User: The target is an acyl carrier protein from Streptomyces acidiscabies, and the binder is a nanobody.

Target sequence: GPLPGGGRRTGLLRDLAKEAPAREAAVGALPSEELSEEELRALLHEQTVSVIVSEMKLERAQLDPDRSLLKSGLDSVMAIVIRRRLERLLERKLPANLVWHQQTVTAIVNYLVTSARS

Starting nanobody: QVQLQESGGGLEQAGDSLRLSCAASGLTISTYIMGWFRQAPGKEREFVAYISWSGSITYYTNSVKGRFTISRDNAKNTVYLQMNSLKPEDTAVYYCARLTNILRRGRPEGYDYWGQGTQVTVSS

Computed backbone of the complex, before any changes:
Amino acid sequence: GPLPGGGRRTGLLRDLAKEAPAREAAVGALPSEELSEEELRALLHEQTVSVIVSEMKLERAQLDPDRSLLKSGLDSVMAIVIRRRLERLLERKLPANLVWHQQTVTAIVNYLVTSARS
Amino acid sequence: QVQLQESGGGLEQAGDSLRLSCAASGLTISTYIMGWFRQAPGKEREFVAYISWSGSITYYTNSVKGRFTISRDNAKNTVYLQMNSLKPEDTAVYYCARLTNILRRGRPEGYDYWGQGTQVTVSS
Repeated sequence: GPLPGGGRRTGLLRDLAKEAPAREAAVGALPSEELSEEELRALLHEQTVSVIVSEMKLERAQLDPDRSLLKSGLDSVMAIVIRRRLERLLERKLPANLVWHQQTVTAIVNYLVTSARS
Repeated sequence: QVQLQESGGGLEQAGDSLRLSCAASGLTISTYIMGWFRQAPGKEREFVAYISWSGSITYYTNSVKGRFTISRDNAKNTVYLQMNSLKPEDTAVYYCARLTNILRRGRPEGYDYWGQGTQVTVSS
């Protein structure tokens, strides 16, 4: 994709099907080692927490990753927005009922890690 | 009016230190992974470092590990790059950028907003 100079994003959802599984780290833009599942999980956990606390208007300390988000006040609008923001992180579609079905940060992150590696 | 603005670049001698800042205006960066890239003349823009929204996870390209430290101040909507033990090879225009695609976090294509860059020149 192009490198915008102060630009806007275009084509995020349109481009999900175009992502090639091809050349990992061929140019070496990152350190030569692939990130482990544990490192990817930690990063996804951090970013999932960010999305959830932002959309549900919580403080980070209020969020227990193993507690049902319903008990923290999740509603249907929040669940949709959270899912769409998570889709942007992975540039791929996620199940419409993801947040409802998984219910906790931990379960959502487990799903996302599996999705990212498939 | 929506922009990332890098500052703090300049001319330094090898071994010196320099701190870059990246301030966001008109957009929020406090809930995003942020990264620094650099581009030397005639070369492609290359990854330097990224930092998670809370600051708890950082990652660096091998050539800067131990010398550069990325940090952030979310209250000021600002990201920093502390550059110690500078080398002539660090000479480049430095850009900050906001991540959108976590699977492309080490590549420019993973980022949706970019600053205009600040020049860092290191003489021997």

How does this design sit on the target?

Reply: Its binding loops gather around the target helix carrying Leu43, Glu46 and Gln47. Binder Ile33 in CDR1, Tyr50 and Ile57 in CDR2, and Ile102 and Arg105 in CDR3 surround target Leu43, while CDR2 hydrogen-bonds to Glu46. Numbering is sequential along each chain, not an antibody scheme. All structures and outcomes here are computed predictions, untested by experiment.

User: The first round swaps binder Leu103 to Ile. What happens?

Reply: Leu103 in CDR3 rests against target Leu90 and Ala116. The swap is expected to hurt relative to the parent sequence, meaning the best design so far. Isoleucine keeps Leu90 but loses Ala116, perhaps because branching nearer the backbone fits this patch less well.

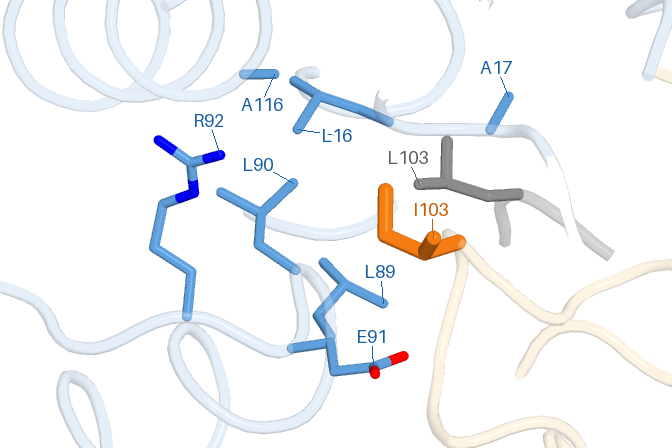
Binder Leu103 to Ile, with the old side chain gray, the new one orange, and target residues including Leu90 and Ala116 blue. Dashes in these pictures mark polar contacts in a single prediction; the text counts only contacts that most of the models share.

User: What about Tyr32 to Phe, Tyr50 to Ser and Ser56 to Ile together?

Reply: Tyr32 in CDR1 grazes target Gln47 and Arg85. In CDR2, Tyr50 contacts target Leu43 and Ser56 hydrogen-bonds to Glu46. This combination is expected to hurt badly. The Leu43 contact and the Glu46 bond both disappear, and either loss could matter, but no single swap can be blamed.

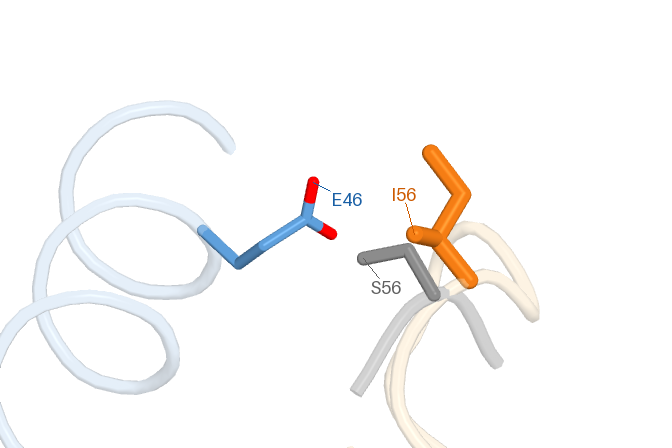
Binder Ser56 to Ile beside target Glu46.

User: And Tyr59 to Phe?

Reply: Tyr59 in CDR2 lies against target loop residues Leu30 and Leu35. Little difference is expected, so the parent sequence stays. Phenylalanine retains only Leu35, suggesting that the hydroxyl and the Leu30 contact contribute little.

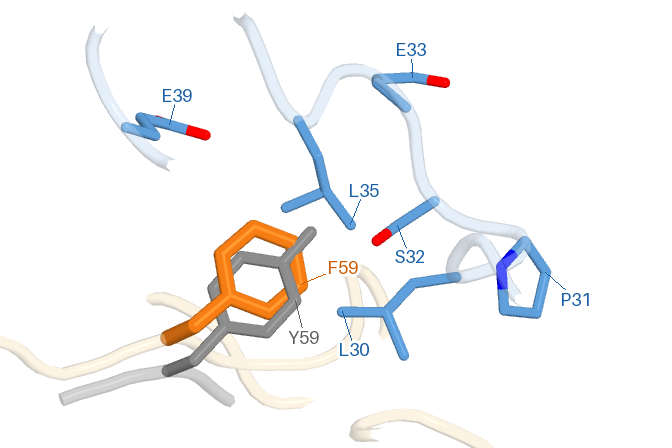
Binder Tyr59 to Phe near target Leu30 and Leu35.

User: How does Trp53 to Gln fare?

Reply: Trp53 in CDR2 covers target Glu46, Ser50 and Arg60, with hydrogen bonds to Glu46 and Gln47. Replacing it this way is expected to hurt. Glutamine bonds to Gln47 and touches Ser50 but gives up Glu46 and Arg60, and binder Thr31 loses its bond to Ser50. The remaining contacts probably cannot make up the difference.

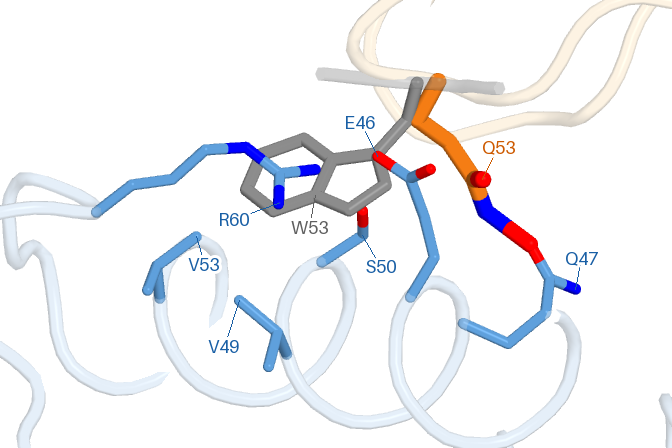
Binder Trp53 to Gln among target Glu46, Gln47, Ser50 and Arg60.

User: What does Asp112 to Tyr do?

Reply: Asp112 in CDR3 only brushes target Arg88. The change is expected to hurt. Tyrosine hydrogen-bonds to the target backbone from Gly11 to Leu13, but the pose moves and binder Phe47 leaves target Leu30. These contacts do not clearly explain the result.

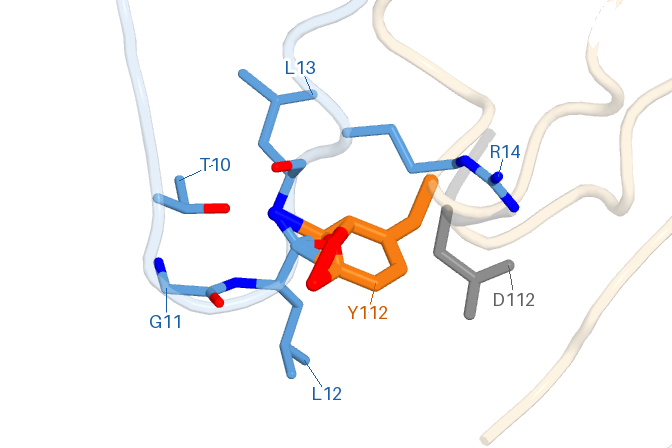
Binder Asp112 to Tyr near target Gly11, Leu12 and Leu13, with the old binder overlaid on the new pose.

User: And Ile33 to Phe?

Reply: Ile33 in CDR1 sits against target Leu43 and Gln47. This one is expected to hurt severely. No reliable pose emerges, so there are no new contacts to interpret. The ring may be too bulky for the middle of the interface.

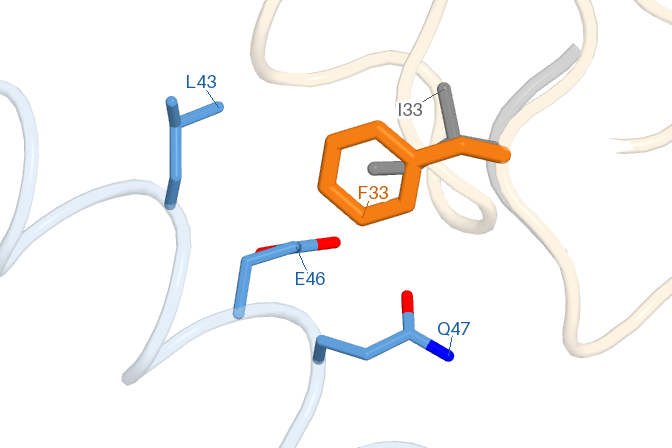
Binder Ile33 to Phe with target Leu43, Glu46 and Gln47.

User: What about Ser54 to Phe?

Reply: Ser54 in CDR2 hydrogen-bonds to target Glu46 and Arg60. Phenylalanine is expected to hurt. It leans on both residues and bonds to Glu46 through its backbone, but the Arg60 bond is gone. This charged pair probably suits a small hydroxyl better than a large nonpolar ring.

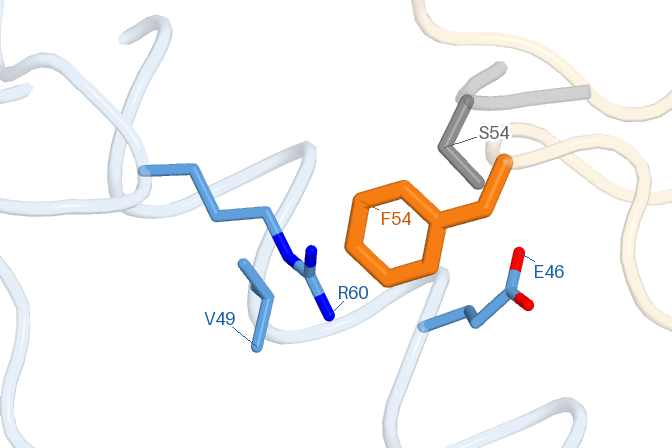
Binder Ser54 to Phe beside target Glu46 and Arg60.

User: How about Thr100 to Arg?

Reply: Thr100 in CDR3 makes only glancing contact with target Arg88 and Leu89. The swap is expected to help, and it enters the parent sequence. Arginine forms a salt bridge with target Glu91, so the likely gain is a positive charge on a side chain long enough to reach that loop.

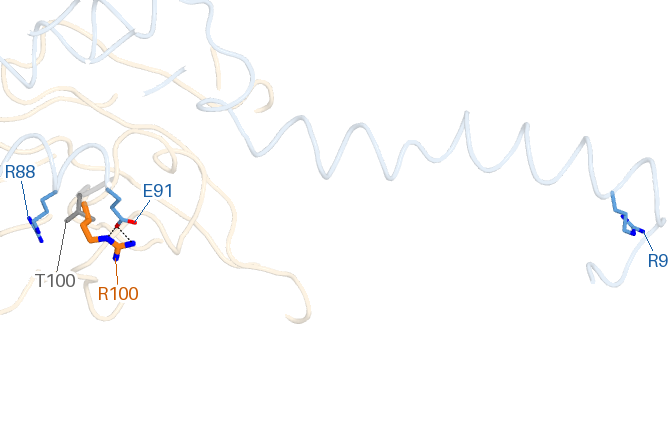
Binder Thr100 to Arg near target Arg88 and Glu91.

User: What happens with Thr31 to Asp?

Reply: In this parent sequence, Thr31 in CDR1 bonds through its backbone to target Gln47 and Ser50. Aspartate is expected to hurt here. It keeps only the Gln47 bond, and binder Trp53 loses its own hold on Gln47. The added charge finds no partner in this pose, which may contribute.

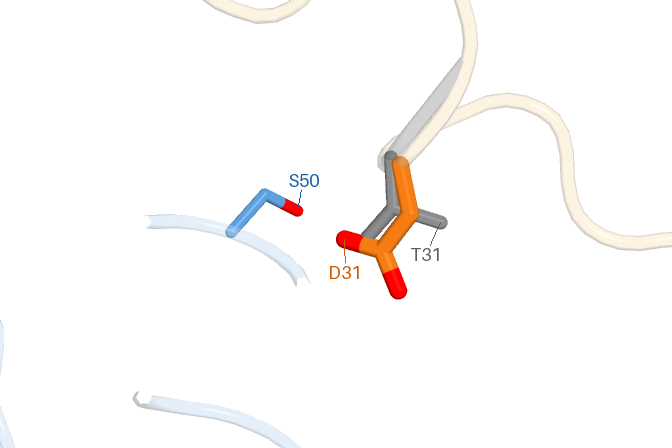
Binder Thr31 to Asp beside target Ser50, with the old binder overlaid on the new pose.

User: And Leu103 to His?

Reply: Leu103 still touches target Leu90 and Ala116. This round is expected to hurt a great deal. Histidine holds only Ala116, and binder Thr31 and Ile102 lose contacts with target Gln47. Together with the isoleucine result, this suggests that the patch favors both leucine's shape and its nonpolar character.

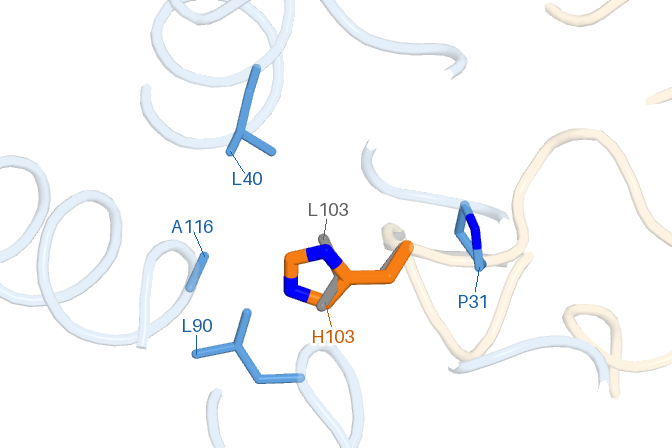
Binder Leu103 to His near target Leu40, Leu90 and Ala116, with the old binder overlaid on the new pose.

User: What about Arg105 to Val?

Reply: Arg105 in CDR3 stretches along target Ser32, Leu35 and Leu43. Valine is expected to help, and it is carried forward with Arg100. It touches only Leu35 in this pose, so added contact does not explain the gain. A compact, uncharged side chain may sit more comfortably beside the target's leucines.

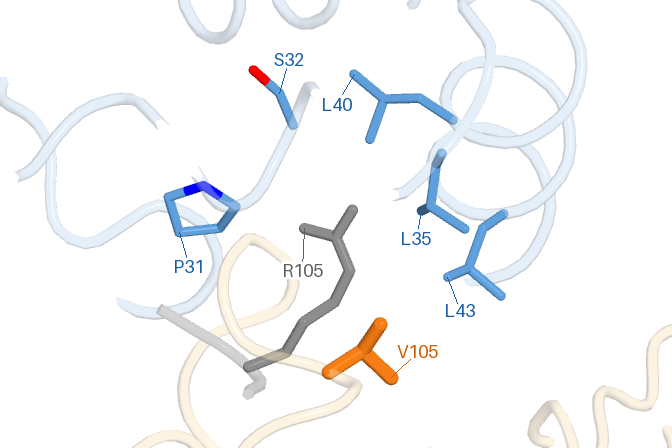
Binder Arg105 to Val among target Ser32, Leu35 and Leu43.

User: How do Ser56 to Gly, Arg100 to Thr and Ile102 to Leu fare together?

Reply: Ser56 hydrogen-bonds to target Glu46, and Arg100 pairs with target Glu91. Ile102 nestles among target Leu43, Leu44, Gln47 and Leu89, with a backbone bond to Leu89. The set is expected to hurt greatly. The Glu46 bond and the salt bridge vanish, while leucine keeps all of isoleucine's partners except Gln47. Undoing the helpful arginine probably contributes, though the effects cannot be separated.

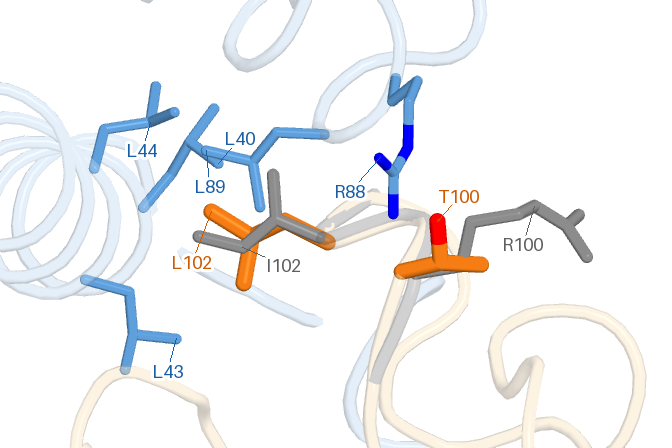
Binder Ile102 to Leu and Arg100 to Thr near target Leu43, Leu44, Arg88 and Leu89, with the old binder overlaid on the new pose.

User: And Thr31 to Asp, Trp53 to Ala and Tyr59 to Asn together?

Reply: Thr31 bonds through its backbone to target Gln47 and Ser50, Trp53 spans target Glu46, Gln47, Ser50 and Arg60, and Tyr59 now has no lasting contact. The combination is expected to help, and all three join the parent sequence.

Asp31 gains a salt bridge to target Arg85 and a hydrogen bond to target Ser54. The backbones of binder Ala53 and Ser54 bond to target Glu46, while Asn59 stays unengaged. Binder Ser54 and Ser56 give up bonds to target Arg60 and Glu46, respectively. Since Asp31 alone is unfavorable in an earlier parent sequence, removing the tryptophan's bulk may let it reach new partners, but no variant isolates that effect.

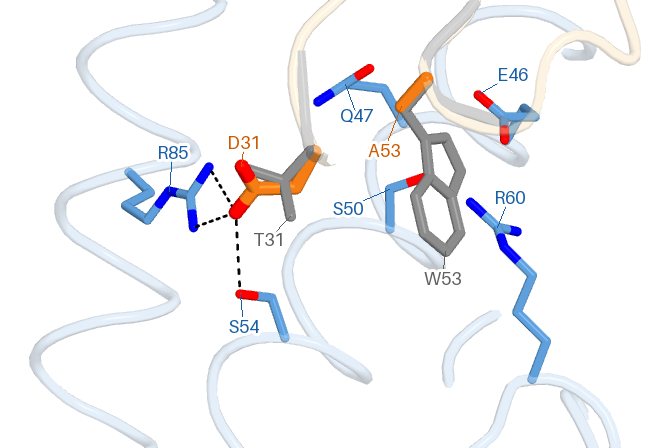
Binder Trp53 to Ala and Thr31 to Asp near target Glu46, Ser54 and Arg85, with the old binder overlaid on the new pose.

User: What does Asn101 to Leu do?

Reply: Asn101 in CDR3 touches target Glu91 and hydrogen-bonds to it. The swap is expected to be neutral and is not kept. Leucine stays against Glu91 without the bond, suggesting that this bond is dispensable here.

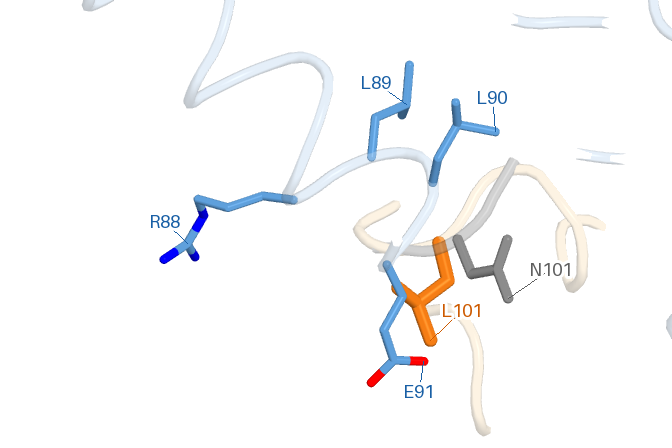
Binder Asn101 to Leu beside target Leu90 and Glu91.

User: And Arg100 to Val?

Reply: Arg100 holds its salt bridge to target Glu91. Valine is expected neither to help nor to hurt, so arginine stays. Valine contacts target Arg88 and makes a backbone bond to Leu89, while binder Arg104 takes over the bridge to Glu91. That handover plausibly offsets the loss.

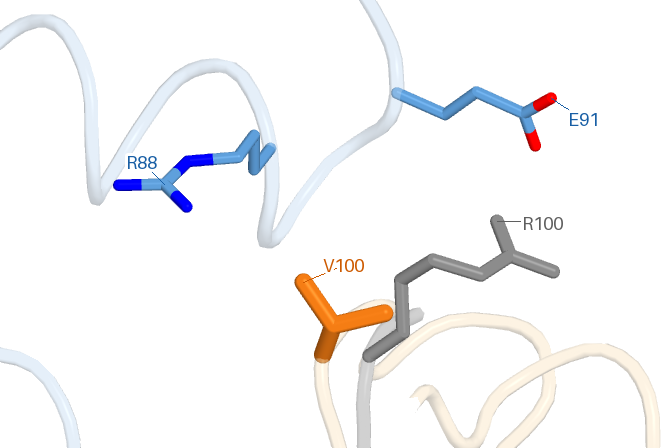
Binder Arg100 to Val near target Arg88 and Glu91.

User: Which design comes out best overall?

Reply: The one carrying Thr31 to Asp, Trp53 to Ala, Tyr59 to Asn, Thr100 to Arg and Arg105 to Val. Together, these swaps are expected to help greatly relative to the start, and the interface is predicted with confidence.

Final nanobody: QVQLQESGGGLEQAGDSLRLSCAASGLTISDYIMGWFRQAPGKEREFVAYISASGSITNYTNSVKGRFTISRDNAKNTVYLQMNSLKPEDTAVYYCARLRNILRVGRPEGYDYWGQGTQVTVSS

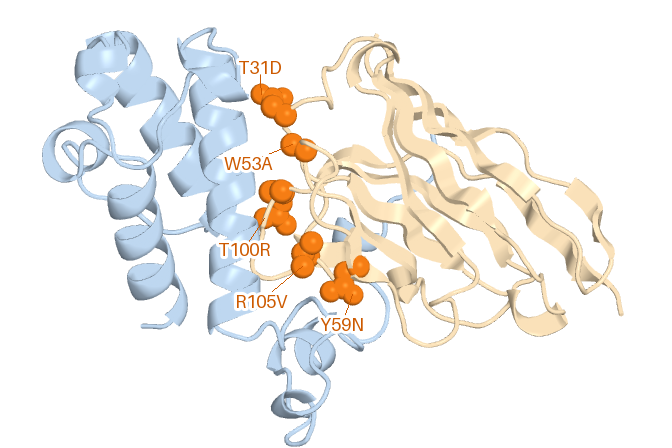
The whole final complex, with the target pale blue, the binder pale orange, and side chains that differ from the start as orange spheres.

User: What does this target want from a binder?

Reply: The predictions favor a closely fitted nonpolar core. In the final design, binder Ile33, Tyr50, Ile57, Ile102 and Val105 surround target Leu43, and binder Leu103 meets target Leu40, Leu90 and Ala116.

Around that core, they favor complementary polar groups: a CDR3 arginine reaching target Glu91, a small hydrogen-bonding residue at binder position 54 for target Glu46, and binder Asp31 facing target Arg85 when accompanied by Ala53 and Asn59. Binder positions 59 and 101 appear more tolerant.

On the binder, they argue against phenylalanine at 33 or 54, tyrosine at 112, isoleucine or histidine at 103, and either Gln53 or Asp31 introduced alone.